# Reading a nanobody interface on a DUF3343 protein

The starting design was a 124-residue nanobody directed at a DUF3343 domain-containing protein from Tissierellales. Nothing here was measured in a lab: every structure and outcome is a computational prediction.

Target sequence: MAGRKYYLTVIRSRNHAVKLHYVLDILDSNKFHLVSTPCEIQAGCSYSIKFYNLNDLSIIENEAKELSIEIFGTFSFERKEGKNIIKRIN

Starting nanobody: QVQLQESGGGLVQAGGSLRLSCAASGRGFSQYIMGWFRQAPGKEREFVAAVNLGGDKTYYADSVKGRFTISRDNAKNTVFLQMNSLKPEDTAVYYCAGLVTLRGARDPNRYAYWGKGTQVTVSS

This is the structural model for those sequences.
Amino acid sequence: MAGRKYYLTVIRSRNHAVKLHYVLDILDSNKFHLVSTPCEIQAGCSYSIKFYNLNDLSIIENEAKELSIEIFGTFSFERKEGKNIIKRIN
Amino acid sequence: QVQLQESGGGLVQAGGSLRLSCAASGRGFSQYIMGWFRQAPGKEREFVAAVNLGGDKTYYADSVKGRFTISRDNAKNTVFLQMNSLKPEDTAVYYCAGLVTLRGARDPNRYAYWGKGTQVTVSS
Repeated sequence: MAGRKYYLTVIRSRNHAVKLHYVLDILDSNKFHLVSTPCEIQAGCSYSIKFYNLNDLSIIENEAKELSIEIFGTFSFERKEGKNIIKRIN
Repeated sequence: QVQLQESGGGLVQAGGSLRLSCAASGRGFSQYIMGWFRQAPGKEREFVAAVNLGGDKTYYADSVKGRFTISRDNAKNTVFLQMNSLKPEDTAVYYCAGLVTLRGARDPNRYAYWGKGTQVTVSS
């Protein structure tokens, strides 16, 4: 069993995550989604930017840098053979 | 590293139309905000139009709003500027440019990548 691979860029500050997502949505209305950070990442009650193409990580990083927003990390998610495979990219 | 090449410039009578194209080569075209700027002799380079990554949000200088349309085709790595109702004041070298962040889309000093320009001349 294989699911669609995706990525989460975790922002520990909720206010910063909302601000970053607002700007990212203006850049592209379809690439970036604001979601609750899964508990497996152990980043507290935080939000993440969900996206599907790793090449788009640079867009997130560039905008976060412009806004002085700290990124906790970026993780890949993939479901294989009924199991969640989670890897830290950054 | 994107390389940009403009085409479609030329001589046109006032009231006429031209369509400029900007072909991008290299990686990551869909990750750039794309803009058009123009420079007349003796004047500073000025903002004309910009389009976001997805093509659904566009921005125009007041002097061209309603007459010019920017668009992009990410599958073909191409940006367009449709210029209608041209005036002699539109005479300039037109430049295509690329930017990586939303802030400063109207500021030529924020754009990292530039084409070599194409001449547009509008005769009265």

Residues are numbered sequentially along each chain, rather than by an antibody numbering scheme.

The nanobody sat across two target helices, one bearing Val23, Ile26 and Leu27, the other running from Asn55 to Glu66. In CDR1, Gln31 lay against the target's Ile59 and hydrogen-bonded to its Asn55 backbone, while Ile33 touched its Leu27. CDR2 met the end of the first helix through Asn52, Leu53 and Lys57, and its Asp56 hydrogen-bonded to the target's Ser29. In CDR3, Leu102 covered the first helix's hydrophobic side chains, Thr101 rested on the second helix, and Arg110 formed a salt bridge with the target's Glu66.

Each round made replacements in the nanobody and compared the result with the reference, meaning the best design up to that point.

## Round 1: Ala105→Tyr

With Ala105→Tyr in CDR3, the design came out ahead in the prediction and became the reference. Neither alanine nor tyrosine made a lasting contact with the target, so the contacts do not explain the gain. An influence on the loop's shape is one possibility.

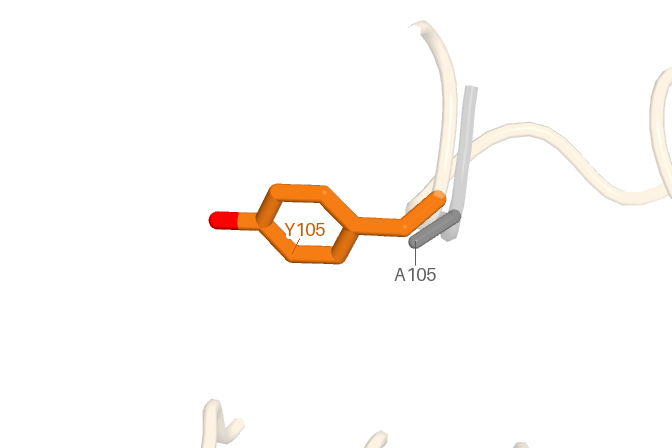
Ala105→Tyr has no target residue close enough to draw; in all close-ups the old side chain is gray, the new one orange and target residues blue. In every panel, a dashed line is a polar contact in that particular model; the text follows the consensus of the predictions, so the two can differ.

## Round 2: Leu53→Tyr

The predicted effect of Leu53→Tyr in CDR2 was strongly negative, and it was dropped. Leucine had nestled against the target's Leu27 and Ile59, bridging the helices, while its backbone hydrogen-bonded to that of Leu27. The variant could not be placed reliably on the target. A large ring with a polar tip may be a poor fit for that hydrophobic space.

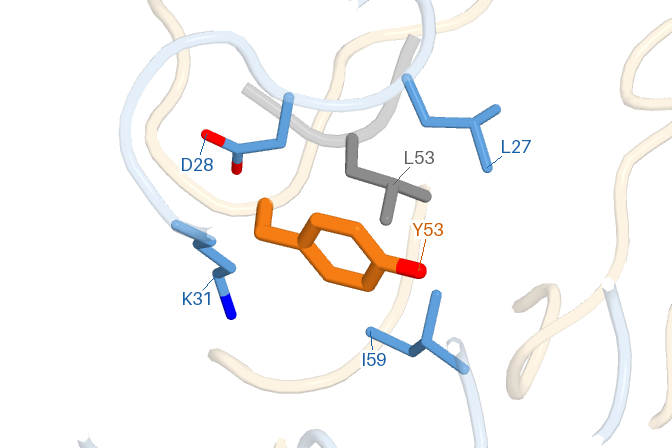
Leu53→Tyr with the target's Leu27, Asp28, Lys31 and Ile59.

## Round 3: Thr101→Val

Thr101→Val in CDR3 had a positive predicted effect and joined Tyr105 in the reference. Threonine had rested against the target's Asn62 and Glu63; valine kept those contacts and also reached Glu66. The two side chains have nearly the same shape, with a methyl in place of a hydroxyl. Valine probably suits the site because even polar residues offer nonpolar carbons to lean against.

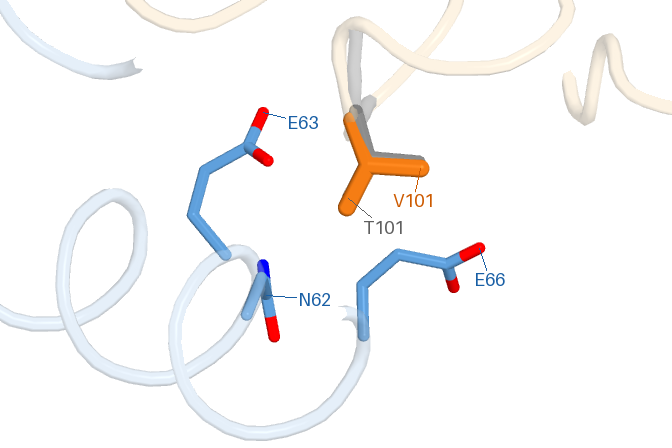
Thr101→Val with the target's Asn62, Glu63 and Glu66.

## Round 4: Leu102→Met + Arg103→Tyr

The CDR3 pair Leu102→Met + Arg103→Tyr came out far behind in the prediction and was discarded. Methionine kept leucine's backbone hydrogen bond to the target's Glu63 and its contacts with Ile26 and Leu27, but missed Val23. Tyrosine still lay against the target's Glu66, without the salt bridge that Arg103 made in the reference. Either loss could have contributed.

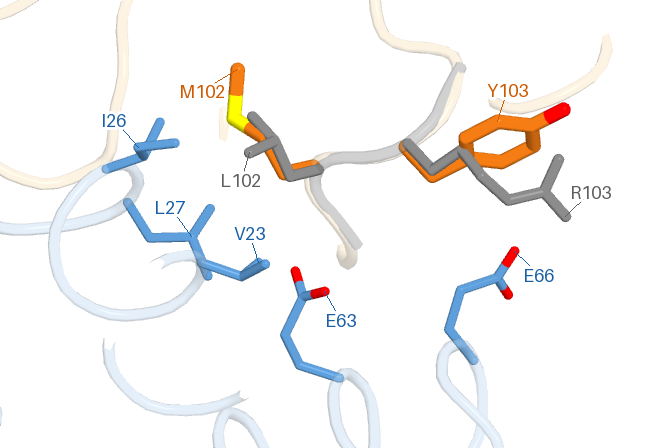
Leu102→Met + Arg103→Tyr with the target's Val23, Ile26, Leu27, Glu63 and Glu66.

## Round 5: Lys57→Glu

For Lys57→Glu in CDR2, the predicted effect was negative, so lysine stayed. Its long side chain had lain along the target's Ile26, which the shorter glutamate only grazed. Besides offering less hydrocarbon surface, glutamate may have been unwelcome near the target's negatively charged Asp25.

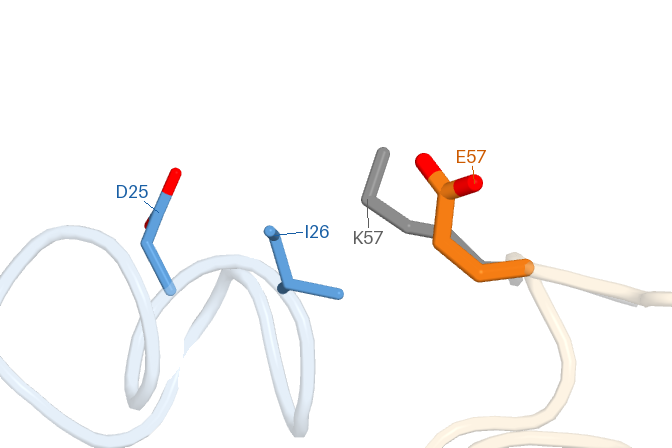
Lys57→Glu with the target's Asp25 and Ile26.

## Round 6: Asn52→Gly

Asn52→Gly put the design far behind in the prediction, and the reference stood. This CDR2 asparagine had hydrogen-bonded to the target backbone at Ile26 and Leu27, and also pressed against Leu27. With glycine, no dependable binding arrangement emerged. Helix ends expose backbone groups that need partners, and removing the amide probably took such a partner away.

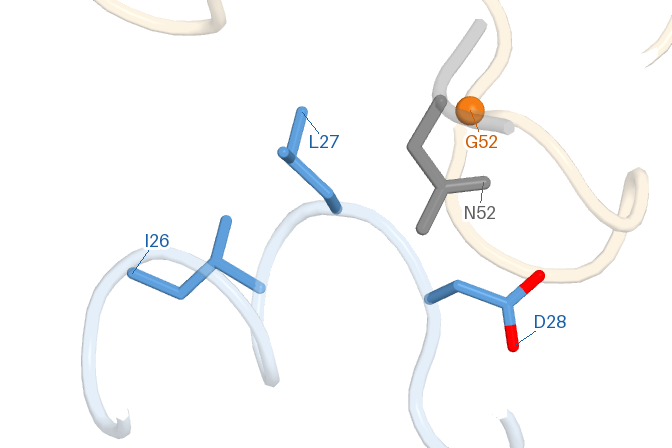
Asn52→Gly with the target's Ile26, Leu27 and Asp28.

## Round 7: Gln31→Phe + Asn52→Trp

Together, Gln31→Phe in CDR1 and Asn52→Trp in CDR2 had a strongly negative predicted effect, and neither was kept. Both original amides had hydrogen-bonded to the target backbone, Gln31 at Asn55 and Asn52 at Ile26 and Leu27. With bulky rings in their place, the nanobody's position became uncertain. Lost bonds or crowding could be responsible, at either site.

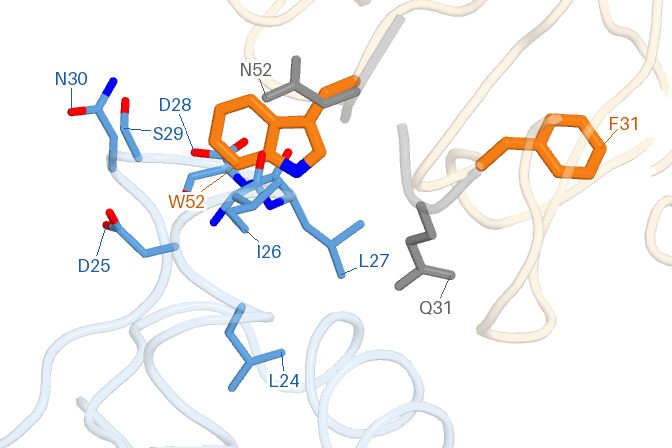
Gln31→Phe + Asn52→Trp, overlaid on the earlier design's pose, with target residues Leu24 through Asn30.

## Round 8: Asn52→Phe

The single replacement Asn52→Phe finished far behind in the prediction and was set aside. The ring touched the target's Ile26 and Leu27 but could not reproduce asparagine's hydrogen bonds to their backbone. New hydrogen bonds appeared elsewhere, from the nanobody's Gln31 to the target's Ser58 and from its Lys57 to the target backbone at Asp25 and Ile26. They did not compensate, which suggests that the bonds made from position 52 were particularly valuable.

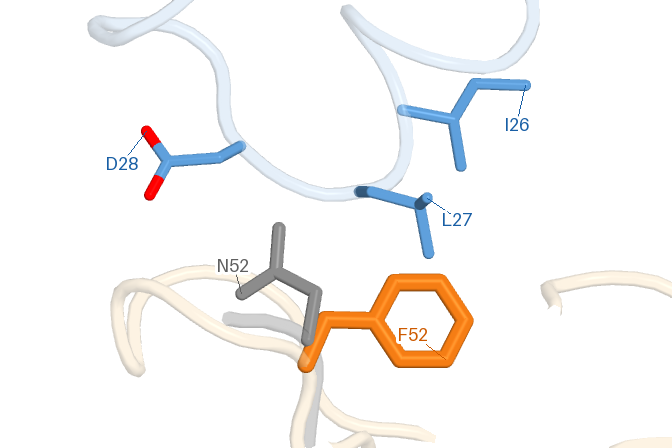
Asn52→Phe with the target's Ile26, Leu27 and Asp28.

## Round 9: Leu102→Pro

The predicted effect of Leu102→Pro was sharply negative, leaving the reference as it was. Leucine had tied CDR3 to both target helices, through its side chain at Val23, Ile26 and Leu27 and its backbone at Glu63. The proline variant had no trustworthy placement. Proline is shorter, lacks a backbone NH and constrains the loop, so it could have disrupted both attachments.

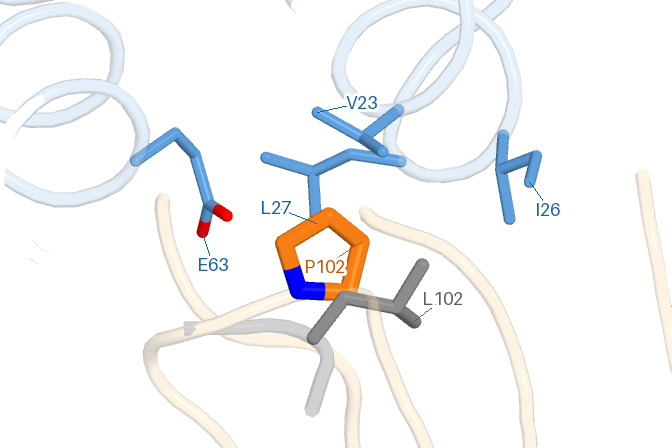
Leu102→Pro with the target's Val23, Ile26, Leu27 and Glu63.

## Round 10: Ile33→Gly + Asn52→Leu

Ile33→Gly + Asn52→Leu, spanning CDR1 and CDR2, came out far behind in the prediction and went no further. Both original residues had touched the target's Leu27, and the variant's position was left unresolved. Leucine is close to asparagine in size but has no hydrogen-bonding side chain, which fits the earlier results at 52. The cost of removing Ile33 cannot be separated out.

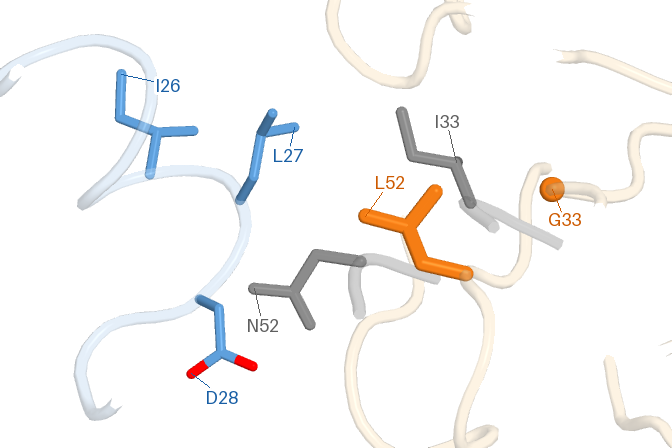
Ile33→Gly + Asn52→Leu with the target's Ile26, Leu27 and Asp28.

## Round 11: Arg103→His

Arg103→His had a negative predicted effect, and arginine was retained. Histidine remained against the target's Glu66 but formed no salt bridge, just like tyrosine in round 4. It is shorter than arginine and mostly uncharged at neutral pH, so the result suggests that contact alone was worth less here than a charge pair.

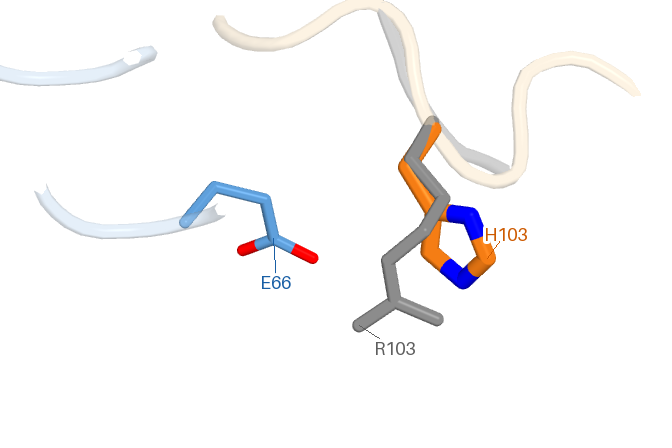
Arg103→His with the target's Glu66.

## Round 12: Val101→Phe

With Val101→Phe, the design fell far behind in the prediction, so valine remained. It had fitted against the target's Asn62, Glu63 and Glu66, whereas the phenylalanine variant could not be positioned with any certainty. Both residues are hydrophobic, which points to size: the ring was probably too large for a spot so close to the helix.

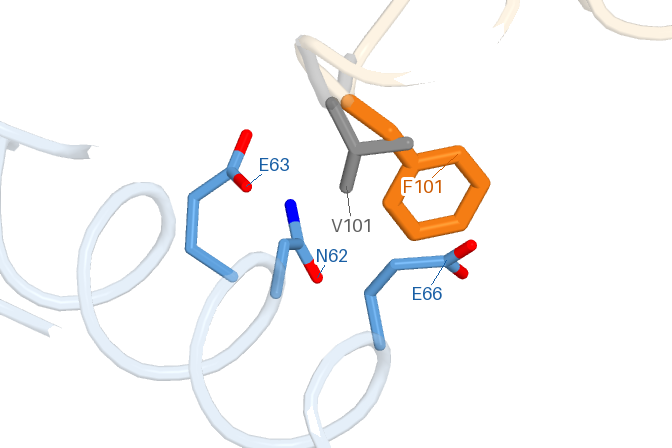
Val101→Phe with the target's Asn62, Glu63 and Glu66.

## Round 13: Val101→Lys

The predicted effect of Val101→Lys was also strongly negative, and the reference held. A positive charge might seem a natural partner for the target's Glu63 and Glu66, yet valine's snug contacts gave way to an ill-defined complex. Taken with threonine and phenylalanine, this suggests that a compact, branched shape mattered more here than complementary charge.

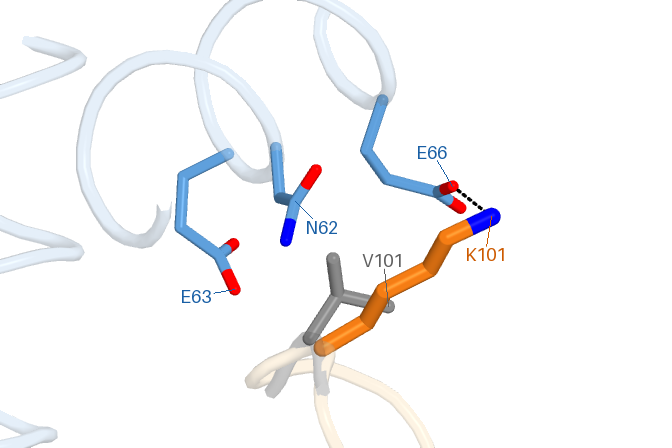
Val101→Lys with the target's Asn62, Glu63 and Glu66.

## Round 14: Leu53→Ala

Leu53→Ala came out far behind in the prediction and was not adopted. Alanine could in principle keep the backbone hydrogen bond to the target's Leu27, but its methyl group is too short to span Leu27 and Ile59 as leucine did. No reliable placement was found. Since tyrosine also fared badly, the site seemed to call for a medium-sized aliphatic side chain.

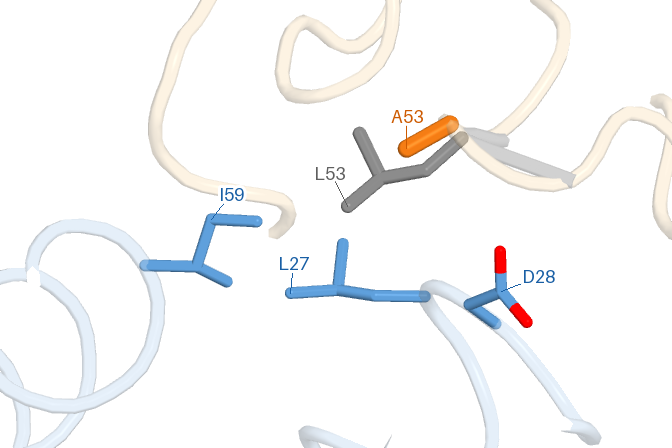
Leu53→Ala, overlaid on the earlier design's pose, with the target's Leu27, Asp28 and Ile59.

## Round 15: Leu102→Ile

For Leu102→Ile the predicted effect was negative, and leucine kept its place. Isoleucine preserved the contact with the target's Leu27 and the backbone hydrogen bond to Glu63, but lost Val23 and Ile26. The nanobody's Val100 settled against the target's Asn62 without making up the difference. Isoleucine branches nearer the backbone than leucine, which probably limited its reach across the patch.

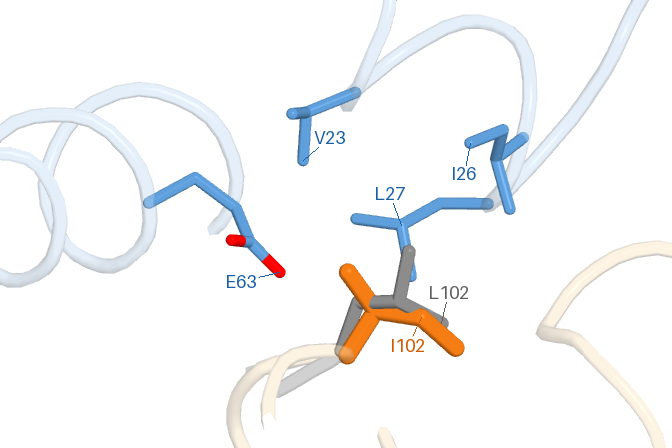
Leu102→Ile with the target's Val23, Ile26, Leu27 and Glu63.

## Round 16: Val100→Ala + Arg110→Asn

Combining Val100→Ala + Arg110→Asn in CDR3 left the design far behind in the prediction, and both were discarded. Val100 had only brushed the target's Asn62 and Glu63, while Arg110 had formed a salt bridge with Glu66. The variant's position on the target was unclear. Removing the charge is a plausible cause, but valine may also have supported the loop, and neither replacement was tried alone.

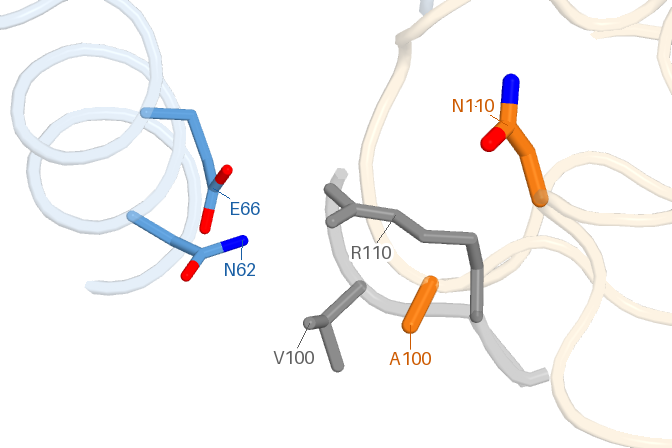
Val100→Ala + Arg110→Asn with the target's Asn62 and Glu66.

## Round 17: Gln31→Ser + Leu53→Gly

Gln31→Ser + Leu53→Gly had a strongly negative predicted effect and was not carried forward. Both original side chains had leaned on the target's Ile59, with Gln31 also bonding to its Asn55 backbone and Leu53 meeting its Leu27. Shrinking them left no convincing binding arrangement. Given the alanine result, glycine at 53 might have been enough to cause this, so serine's effect remains unknown.

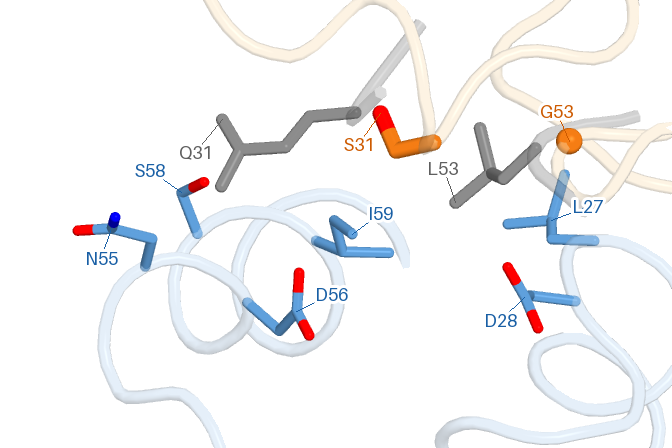
Gln31→Ser + Leu53→Gly with the target's Leu27, Asp28, Asn55, Asp56, Ser58 and Ile59.

## Round 18: Leu102→Arg

In the prediction, Leu102→Arg came out far behind, and the reference was unchanged. Leucine had covered the target's Val23, Ile26 and Leu27; with arginine, the nanobody could not be reliably located. Although the target's Glu63 is nearby, a long, charged side chain was probably a poor match for this oily patch.

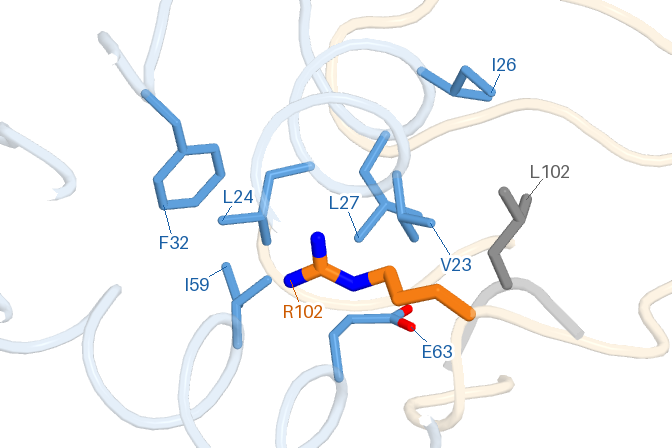
Leu102→Arg, overlaid on the earlier design's pose, with target residues including Val23, Ile26, Leu27, Ile59 and Glu63.

## Round 19: Ser30→Gly + Leu53→Ile

The predicted effect of Ser30→Gly + Leu53→Ile, in CDR1 and CDR2, was positive, and the pair entered the reference. Isoleucine kept leucine's backbone hydrogen bond to the target's Leu27 and its contacts with Leu27 and Ile59, and added Asp28. Glycine skimmed the target's Lys31, where serine had made no lasting contact. The nanobody's Gln31 lost its hydrogen bond to the target's Asn55 backbone. A closer fit at 53 or a more flexible CDR1 could explain the gain, but neither replacement was isolated.

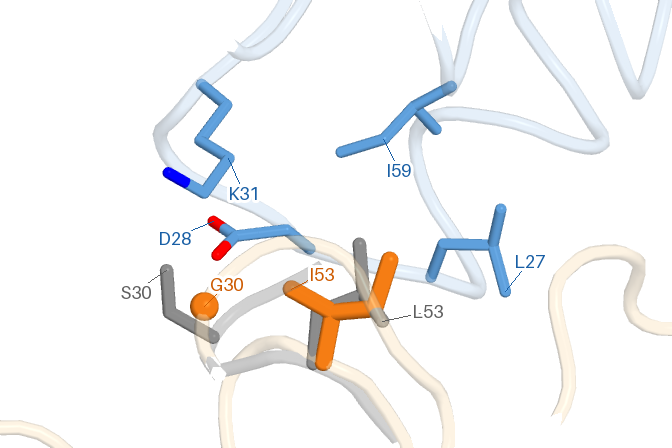
Ser30→Gly + Leu53→Ile with the target's Leu27, Asp28, Lys31 and Ile59.

## The resulting design

The best design carried Ser30→Gly + Leu53→Ile + Thr101→Val + Ala105→Tyr. It came out far ahead of the start in the prediction, with a confidently modelled interface. Its Gln31 lay against the target's Asn55 and Ile59 and hydrogen-bonded to the target's Asp56, while its Gly54 shared a backbone hydrogen bond with the target's Leu27.

Final sequence: QVQLQESGGGLVQAGGSLRLSCAASGRGFGQYIMGWFRQAPGKEREFVAAVNIGGDKTYYADSVKGRFTISRDNAKNTVFLQMNSLKPEDTAVYYCAGLVVLRGYRDPNRYAYWGKGTQVTVSS

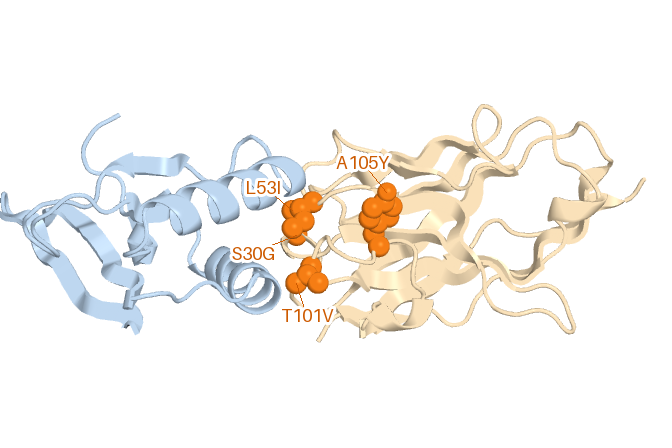
The whole final complex, with the target pale blue, the nanobody pale orange and side chains that differ from the start as orange spheres.

## What this target wants from a binder

The predictions favor a close hydrophobic fit around the target's Leu27. In the nanobody, that means leucine at 102 to reach Val23 and Ile26 as well, and isoleucine or leucine at 53 to bridge across to Ile59. Ile33 and Gln31 border this patch, though neither was tested alone.

Around that core, they favor Asn52 to hydrogen-bond with the target backbone, Lys57 along the target's Ile26, a compact valine at 101, and Arg103 paired with the target's Glu66. Arg110 shares that partner and is probably worth keeping. Tyr105 helped for reasons the contacts do not reveal, and Gly30 was favored only in company with Ile53.

The predictions argue against removing the amide at 52, going much larger or smaller at 53, putting glutamate at 57 or a long or bulky side chain at 101, and giving up the charge at 103. At 102, they disfavor proline, arginine and even leucine's isomer, isoleucine.